# Fitting a minibinder to a MIP18 family-like protein

How do you cover a surface where greasy side chains sit right beside charged ones? This site on a MIP18 family-like domain-containing protein from the Parcubacteria group mixes leucines, isoleucines and a phenylalanine with lysines and glutamates. A binder has to bury the first kind while leaving the second with water or a polar partner.

The target sequence: MLQLSDLLSRFKGISNTEKIKKEVAGQEITTIIGVPVTYQQIAISKNTLILKVQPIIKSEVMLKKEELLQKIKNIPGLEHITSIQ

The starting minibinder, 93 residues with two main helices: HRLSREEIRREIDEFAREAREYQRDREDFFRRLLEAALEFLDRQPGSEEEKREKRREYIAWYIDSMKAIEEMRRAIDEYIALLEELLEEEERQ

Predicted complex (target, then binder):
């Protein structure tokens, strides 16, 4: 019997969905940190959100890490994020 | 080993149920992500013109996502109809 997952593979991923998730995360980070963070500065690897930002901004992010993680987990599709680098 | 007609009917019904649940889950996901995107956009600094353009982008993405789900639903319905037709042929023979 053909499985549902095989059929659904044809409808894999709307091309911009990952961009939209990153834009929403970047907007939330910008709000908390006060410095613009774009979707291009964000990468997601497994359970980790990776920020490609200057070291001084990264230091501020790490100081507010728990607040950021709480907000990021509320974004649909990012509930699995447990770490920021 | 060949499945009985009852086993095939059961598999079709379960497949249809799983497909409907998946569709509802995906529709809910896209709606919730759109709502989050629009909510956070409203809180950002920037010109109203820039926000209107970004809002249109999010809505277009949402509309495209819902169209993709509808295309998936049609494909699944067509497959189920094929399986039901094959089952009806078995019942006539």
């Amino acid at each position: 019997m053909l499985q549902l997952s095989d059929l659904l593979s044809r409808f894999k991923g709307i091309s911009n969905t990952e961009k939209i998730k990153k834009e929403v995360a970047g907007q939330e980070i910008t709000t908390i940190i006060g410095v613009p963070v774009t979707y291009q500065q964000i990468a997601i690897s497994k359970n980790t959100l990776i920020l490609k930002v200057q070291p001084i901004i990264k230091s501020e992010v790490m100081l507010k890490k728990e607040e950021l993680l709480q907000k990021i987990k509320n974004i649909p599709g990012l509930e699995h994020i447990t770490s920021i680098q | 080993h060949r499945l009985s007609r009852e086993e095939i009917r059961r598999e079709i019904d379960e497949f249809a149920r799983e497909a409907r649940e998946y569709q509802r889950d995906r529709e809910d996901f896209f709606r919730r992500l759109l709502e989050a995107a629009l909510e956070f956009l409203d809180r950002q600094p920037g010109s109203e013109e820039e926000k209107r353009e970004k809002r249109r982008e999010y809505i277009a993405w949402y509309i495209d996502s819902m169209k993709a789900i509808e295309e998936m639903r049609r494909a699944i319905d067509e497959y189920i109809a094929l399986l039901e037709e094959l089952l009806e042929e078995e019942e006539r023979q």

All structures and binding changes here come from computer prediction, and none is measured. Each step makes one or more swaps in the baseline, meaning the best binder so far.

## K54→R

Would you expect K54→R, in the binder's second helix, to destabilise the complex? Yes, the complex is predicted to be less stable, so the baseline stays.

Both side chains form a salt bridge with target E23. With arginine, however, binder E57 loses its bridge to target K19 and its closeness to E23, and binder F40 leaves target I75. The larger charged group may unsettle its neighbours.

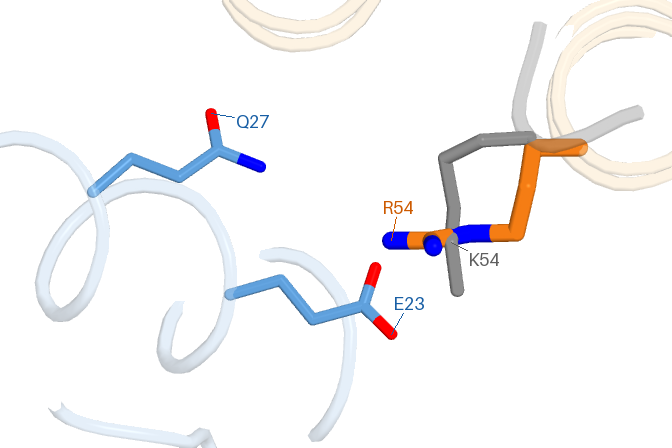
K54→R beside target E23 and Q27, with the old side chain gray, the new one orange and target residues blue. Here and below, any dashes link polar atoms that lie close in one sampled model; some don't hold up in repeat predictions, and the text doesn't count them.

## E18→H + R32→L

True or false: would E18→H + R32→L outperform the baseline? False, it is predicted to bind far worse, and both swaps are dropped.

In the first helix, binder E18 only grazes target L4, while binder R32 rests on target P76 and pairs with E79. The variant cannot be placed reliably on the target. Losing that salt bridge is a plausible cause, but neither swap is tested alone.

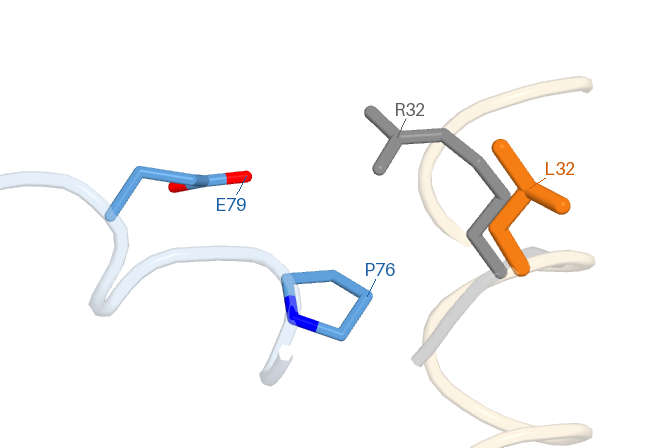
R32→L near target P76 and E79, with the variant laid onto the baseline's pose.

## I12→V

How does I12→V compare with the baseline? It probably matches it in predicted binding and is not kept.

Binder I12, in the first helix, has no consistent contact with the target, and valine only brushes target M1. Removing a carbon this far out seems to matter little.

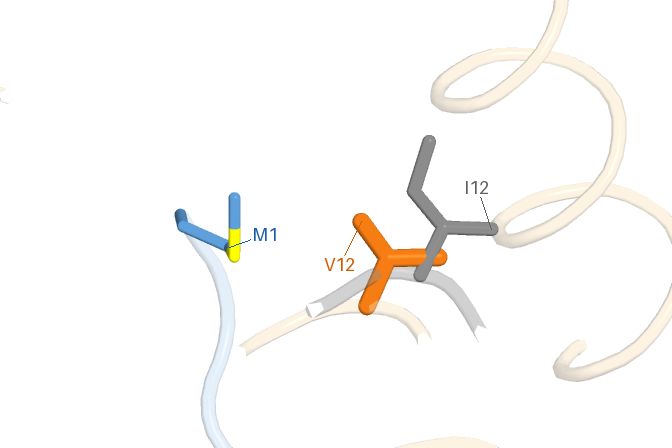
I12→V near target M1.

## W61→M

Does W61→M affect binding? It seems to: predicted binding weakens, so tryptophan stays.

From the second helix, binder W61 lies against target N16, T17 and I20 and hydrogen-bonds to T17. Methionine keeps only I20, and binder Y58 loses its hydrogen bond to target Q27. Binder F30 and L33 now reach target T17, and binder S65 bonds to target S15, but these gains apparently cannot replace the broad ring and its NH donor.

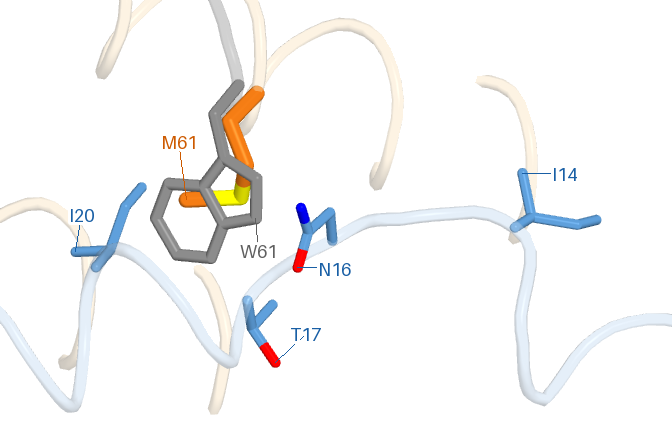
W61→M among target I14, N16, T17 and I20.

## E57→K

Would you expect E57→K to destabilise the complex? Yes, the predicted loss is large, and the swap is discarded.

Binder E57, in the second helix, forms a salt bridge with target K19 while sitting near the like-charged target E23. Lysine might relieve that repulsion, but it would also face the positive K19. The variant has no dependable pose, which suggests that the pairing with K19 matters more.

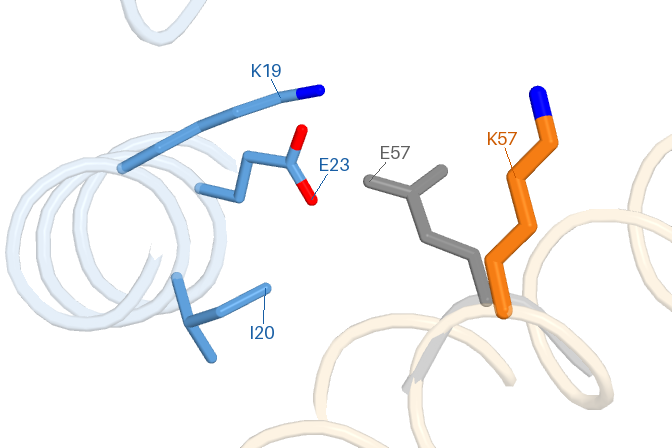
E57→K near target K19, I20 and E23, with the variant laid onto the baseline's pose.

## A75→V

True or false: would A75→V bind better than the baseline? True, it is predicted to, and it becomes the new baseline.

Binder A75, in the second helix, scarcely reaches target F11, whereas valine sits against the ring. Its two extra methyl groups probably fill a hydrophobic gap. Binder F15 also gains contact with target Q3.

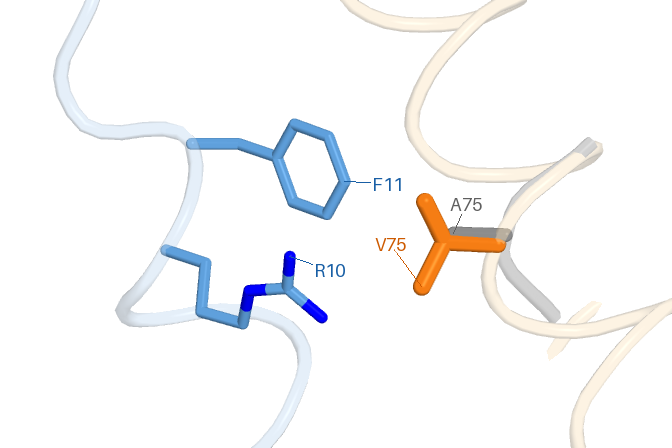
A75→V beside target R10 and F11.

## E18→L + Q44→I

How does E18→L + Q44→I measure up? It is predicted to underperform the baseline, so neither swap is kept.

Leucine turns binder position 18's glancing touch on target L4 into real packing, but binder F15 loses target Q3, L4 and L7. In the binder's loop, Q44 hydrogen-bonds to target T31 and the backbone of Q27; isoleucine's side chain cannot, and only skims Q27. Either loss could outweigh the packing gained elsewhere, on target M1, L7 and F11.

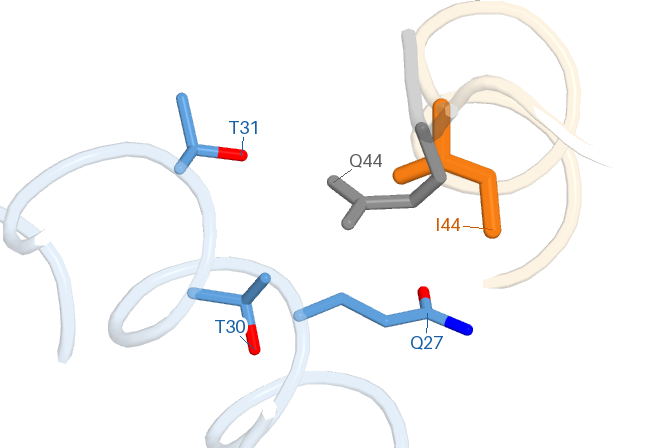
Q44→I near target Q27, T30 and T31.

## F40→V

Does F40→V change how well the binder holds the target? It seems to: modelled binding improves, and the swap joins A75→V in the baseline.

Binder F40, in the first helix, touches target V24, Q27, E28 and I75. Valine keeps all but I75. The contacts alone do not explain the gain, though a compact side chain may fit this partly polar spot more easily.

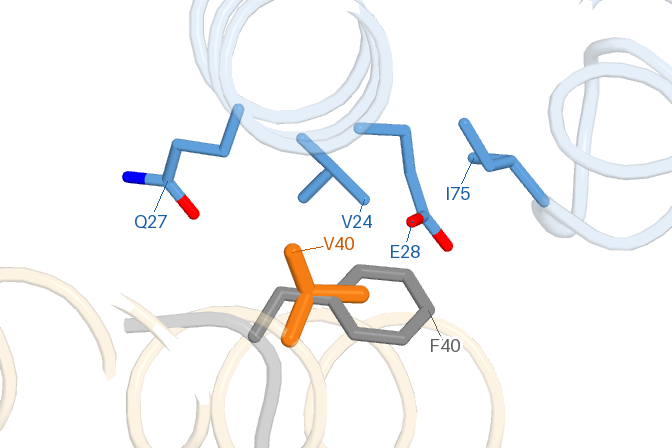
F40→V with target V24, Q27, E28 and I75.

## F30→Y

Should F30→Y destabilise the complex? No, predicted stability stays about the same, and so the baseline stands.

Either ring at this first-helix position only grazes target S15 and T17. The added hydroxyl finds no hydrogen-bond partner on the target, which may be why it adds nothing.

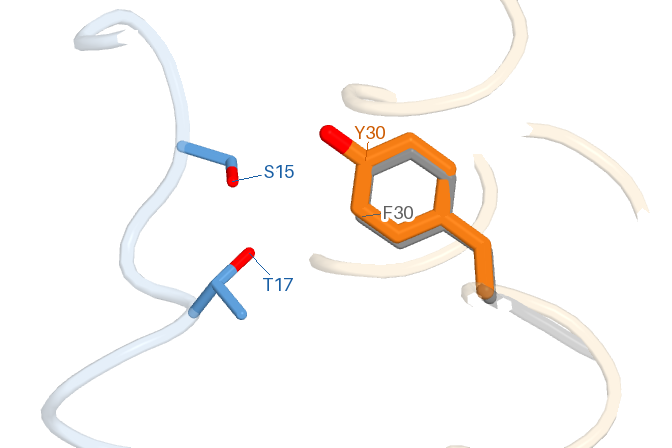
F30→Y near target S15 and T17.

## F15→I + A36→Y

True or false: would F15→I + A36→Y beat the baseline? False, the two are predicted to roughly tie, and the pair is set aside.

Both swaps lie in the first helix. Binder F15 covers target M1, Q3, L4 and L7, while isoleucine hardly reaches L4. Binder A36 touches only target P76; tyrosine adds V24, N74 and I75 and hydrogen-bonds to E28. Elsewhere, binder Y58 gains packing against target E23, and binder Q44 loses its bond to the target Q27 backbone. Gains and losses may cancel.

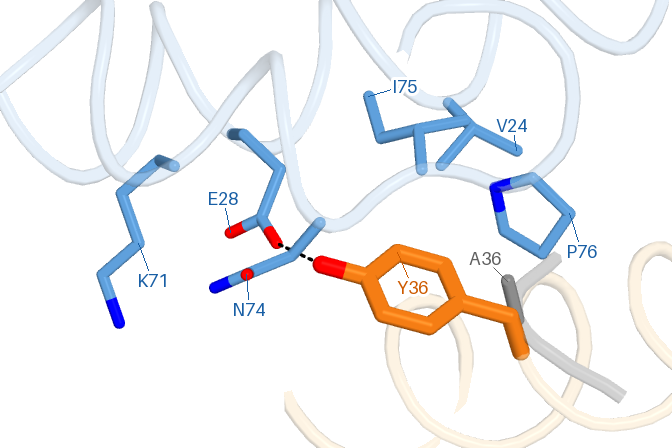
A36→Y among target V24, E28, K71, N74, I75 and P76.

## M72→E

How does M72→E fare against the baseline? Its computed binding is about equal, and methionine stays.

Binder M72, in the second helix, lies against target L8 and F11, and so does glutamate, presumably through its methylene groups. Nearby packing shifts both ways: for example, binder V75 gains target L7 while binder F15 loses it.

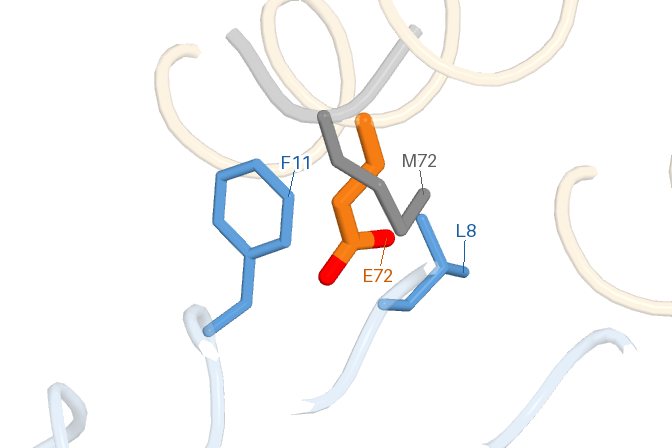
M72→E beside target L8 and F11.

## E11→Q

Does E11→Q affect binding? In the prediction it doesn't appear to, and the swap is not adopted.

Binder E11, in the first helix, rests against target M1, and glutamine does the same. That contact evidently needs no negative charge.

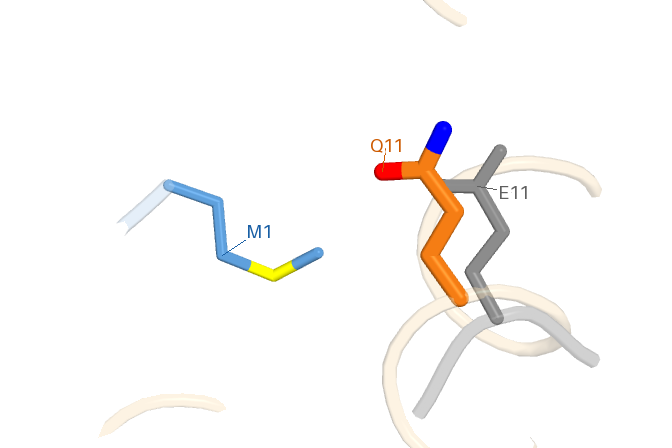
E11→Q beside target M1.

## E11→D

Would you expect E11→D to destabilise the complex? No, modelled stability is much the same, leaving the baseline in place.

Aspartate keeps the charge and is one carbon shorter than glutamate, yet it still reaches target M1. The contact seems tolerant of length too.

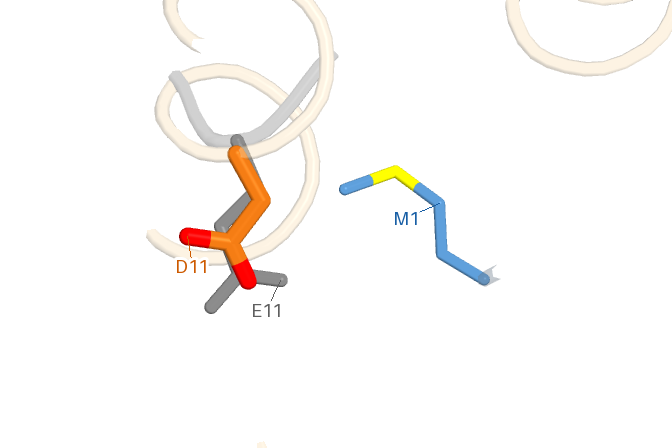
E11→D beside target M1.

## E11→K

True or false: would E11→K outperform the baseline? False, the prediction is a tie, so glutamate remains.

Lysine reverses the charge but leans on target M1 as glutamate does. This suggests that the contact relies on the side chain's carbons, whatever the charge at its tip.

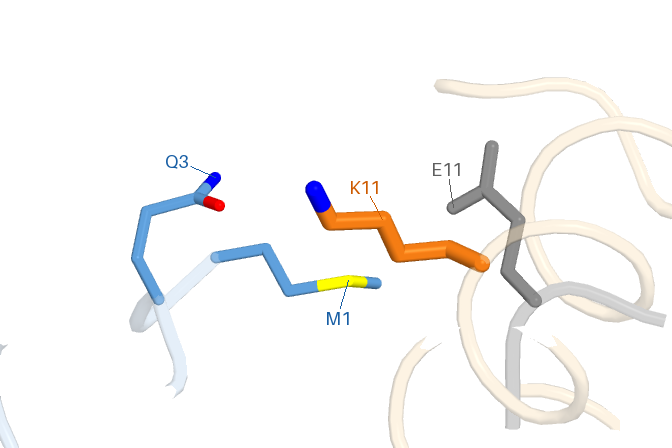
E11→K near target M1 and Q3.

## L83→M

How does L83→M compare with the baseline? It is expected to bind about as well and is not carried forward.

Binder L83, late in the second helix, sits against target M1, which methionine only brushes. Loosening this contact at the target's chain end appears to cost little.

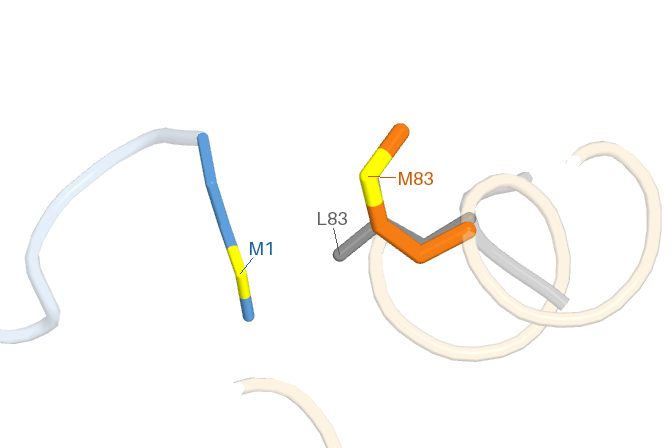
L83→M near target M1.

## I12→F + W61→M

Does I12→F + W61→M alter binding? It seems to: computed binding weakens, and the baseline is unchanged.

Phenylalanine at binder position 12 grazes target M1, just as isoleucine does. Methionine at binder position 61 touches target T17 and I20 but gives up tryptophan's contact with N16 and hydrogen bond to T17. Packing around T17 also rearranges. Because W61→M alone fares worse in an earlier baseline, it is the likelier cause.

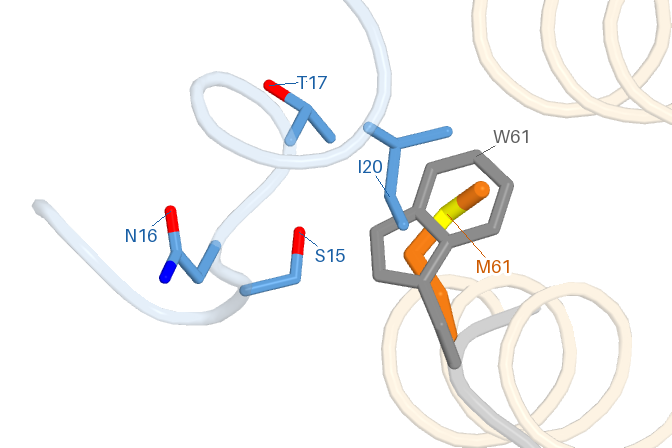
W61→M among target S15, N16, T17 and I20.

## E11→H + A36→Y

Would you expect E11→H + A36→Y to destabilise the complex? No, the complex is predicted to be more stable, and both swaps enter the baseline.

Histidine keeps glutamate's contact with target M1 and adds a hydrogen bond to the backbone of target L2. Tyrosine again extends alanine's contact with target P76 to V24, N74 and I75, and bonds to E28. Binder L3 gains target M1, and binder Y58 and Q44 change as in the earlier step with tyrosine. This time binder F15 is retained, which may let the tyrosine pay off, but no variant separates its share from histidine's.

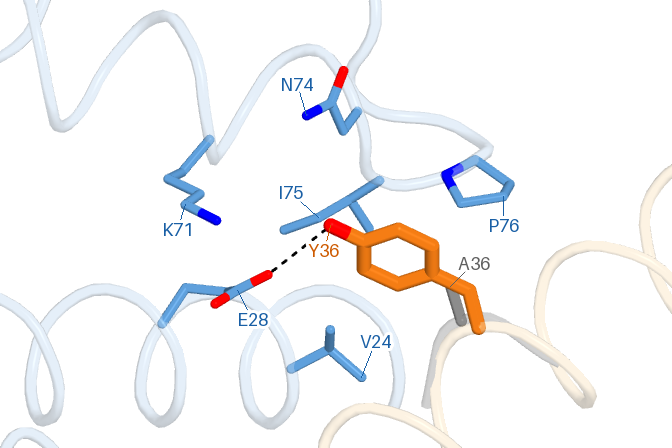
A36→Y with target V24, E28, K71, N74, I75 and P76.

## What this target wants

The best design carries E11→H + A36→Y + F40→V + A75→V. It is predicted to bind far better than the starting design, with a confidently modelled interface.

Its sequence: HRLSREEIRRHIDEFAREAREYQRDREDFFRRLLEYALEVLDRQPGSEEEKREKRREYIAWYIDSMKAIEEMRRVIDEYIALLEELLEEEERQ

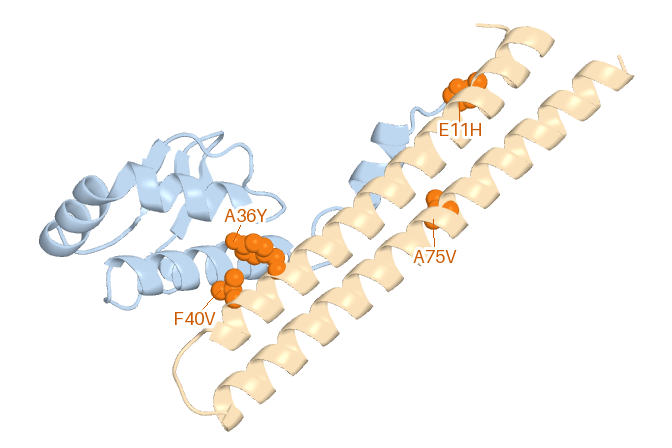
The whole final complex, with the target pale blue, the binder pale orange and side chains that differ from the start as orange spheres.

The predictions favor hydrophobic side chains sized to their spots. Binder F15 covers target L4 and L7, valine suits binder position 75 better than alanine against target F11, and valine suits binder position 40 better than phenylalanine beside target V24.

Where the surface is mixed, they favor rings that both pack and hydrogen-bond: binder W61 at target T17 and, as a pair, binder H11 and Y36 at target L2 and E28. They also favor keeping the charge partners, with binder K54 facing target E23, binder E57 facing target K19 and probably binder R32 facing target E79.

Binder positions 11, 12, 30, 72 and 83 tolerate the single swaps tried. The changes to avoid are reversing the binder's charge at 57, putting arginine at 54 and trading W61 for methionine. On the weaker evidence of paired swaps, the predictions also disfavor replacing binder R32 or Q44 with a greasy side chain that cannot make their polar bonds.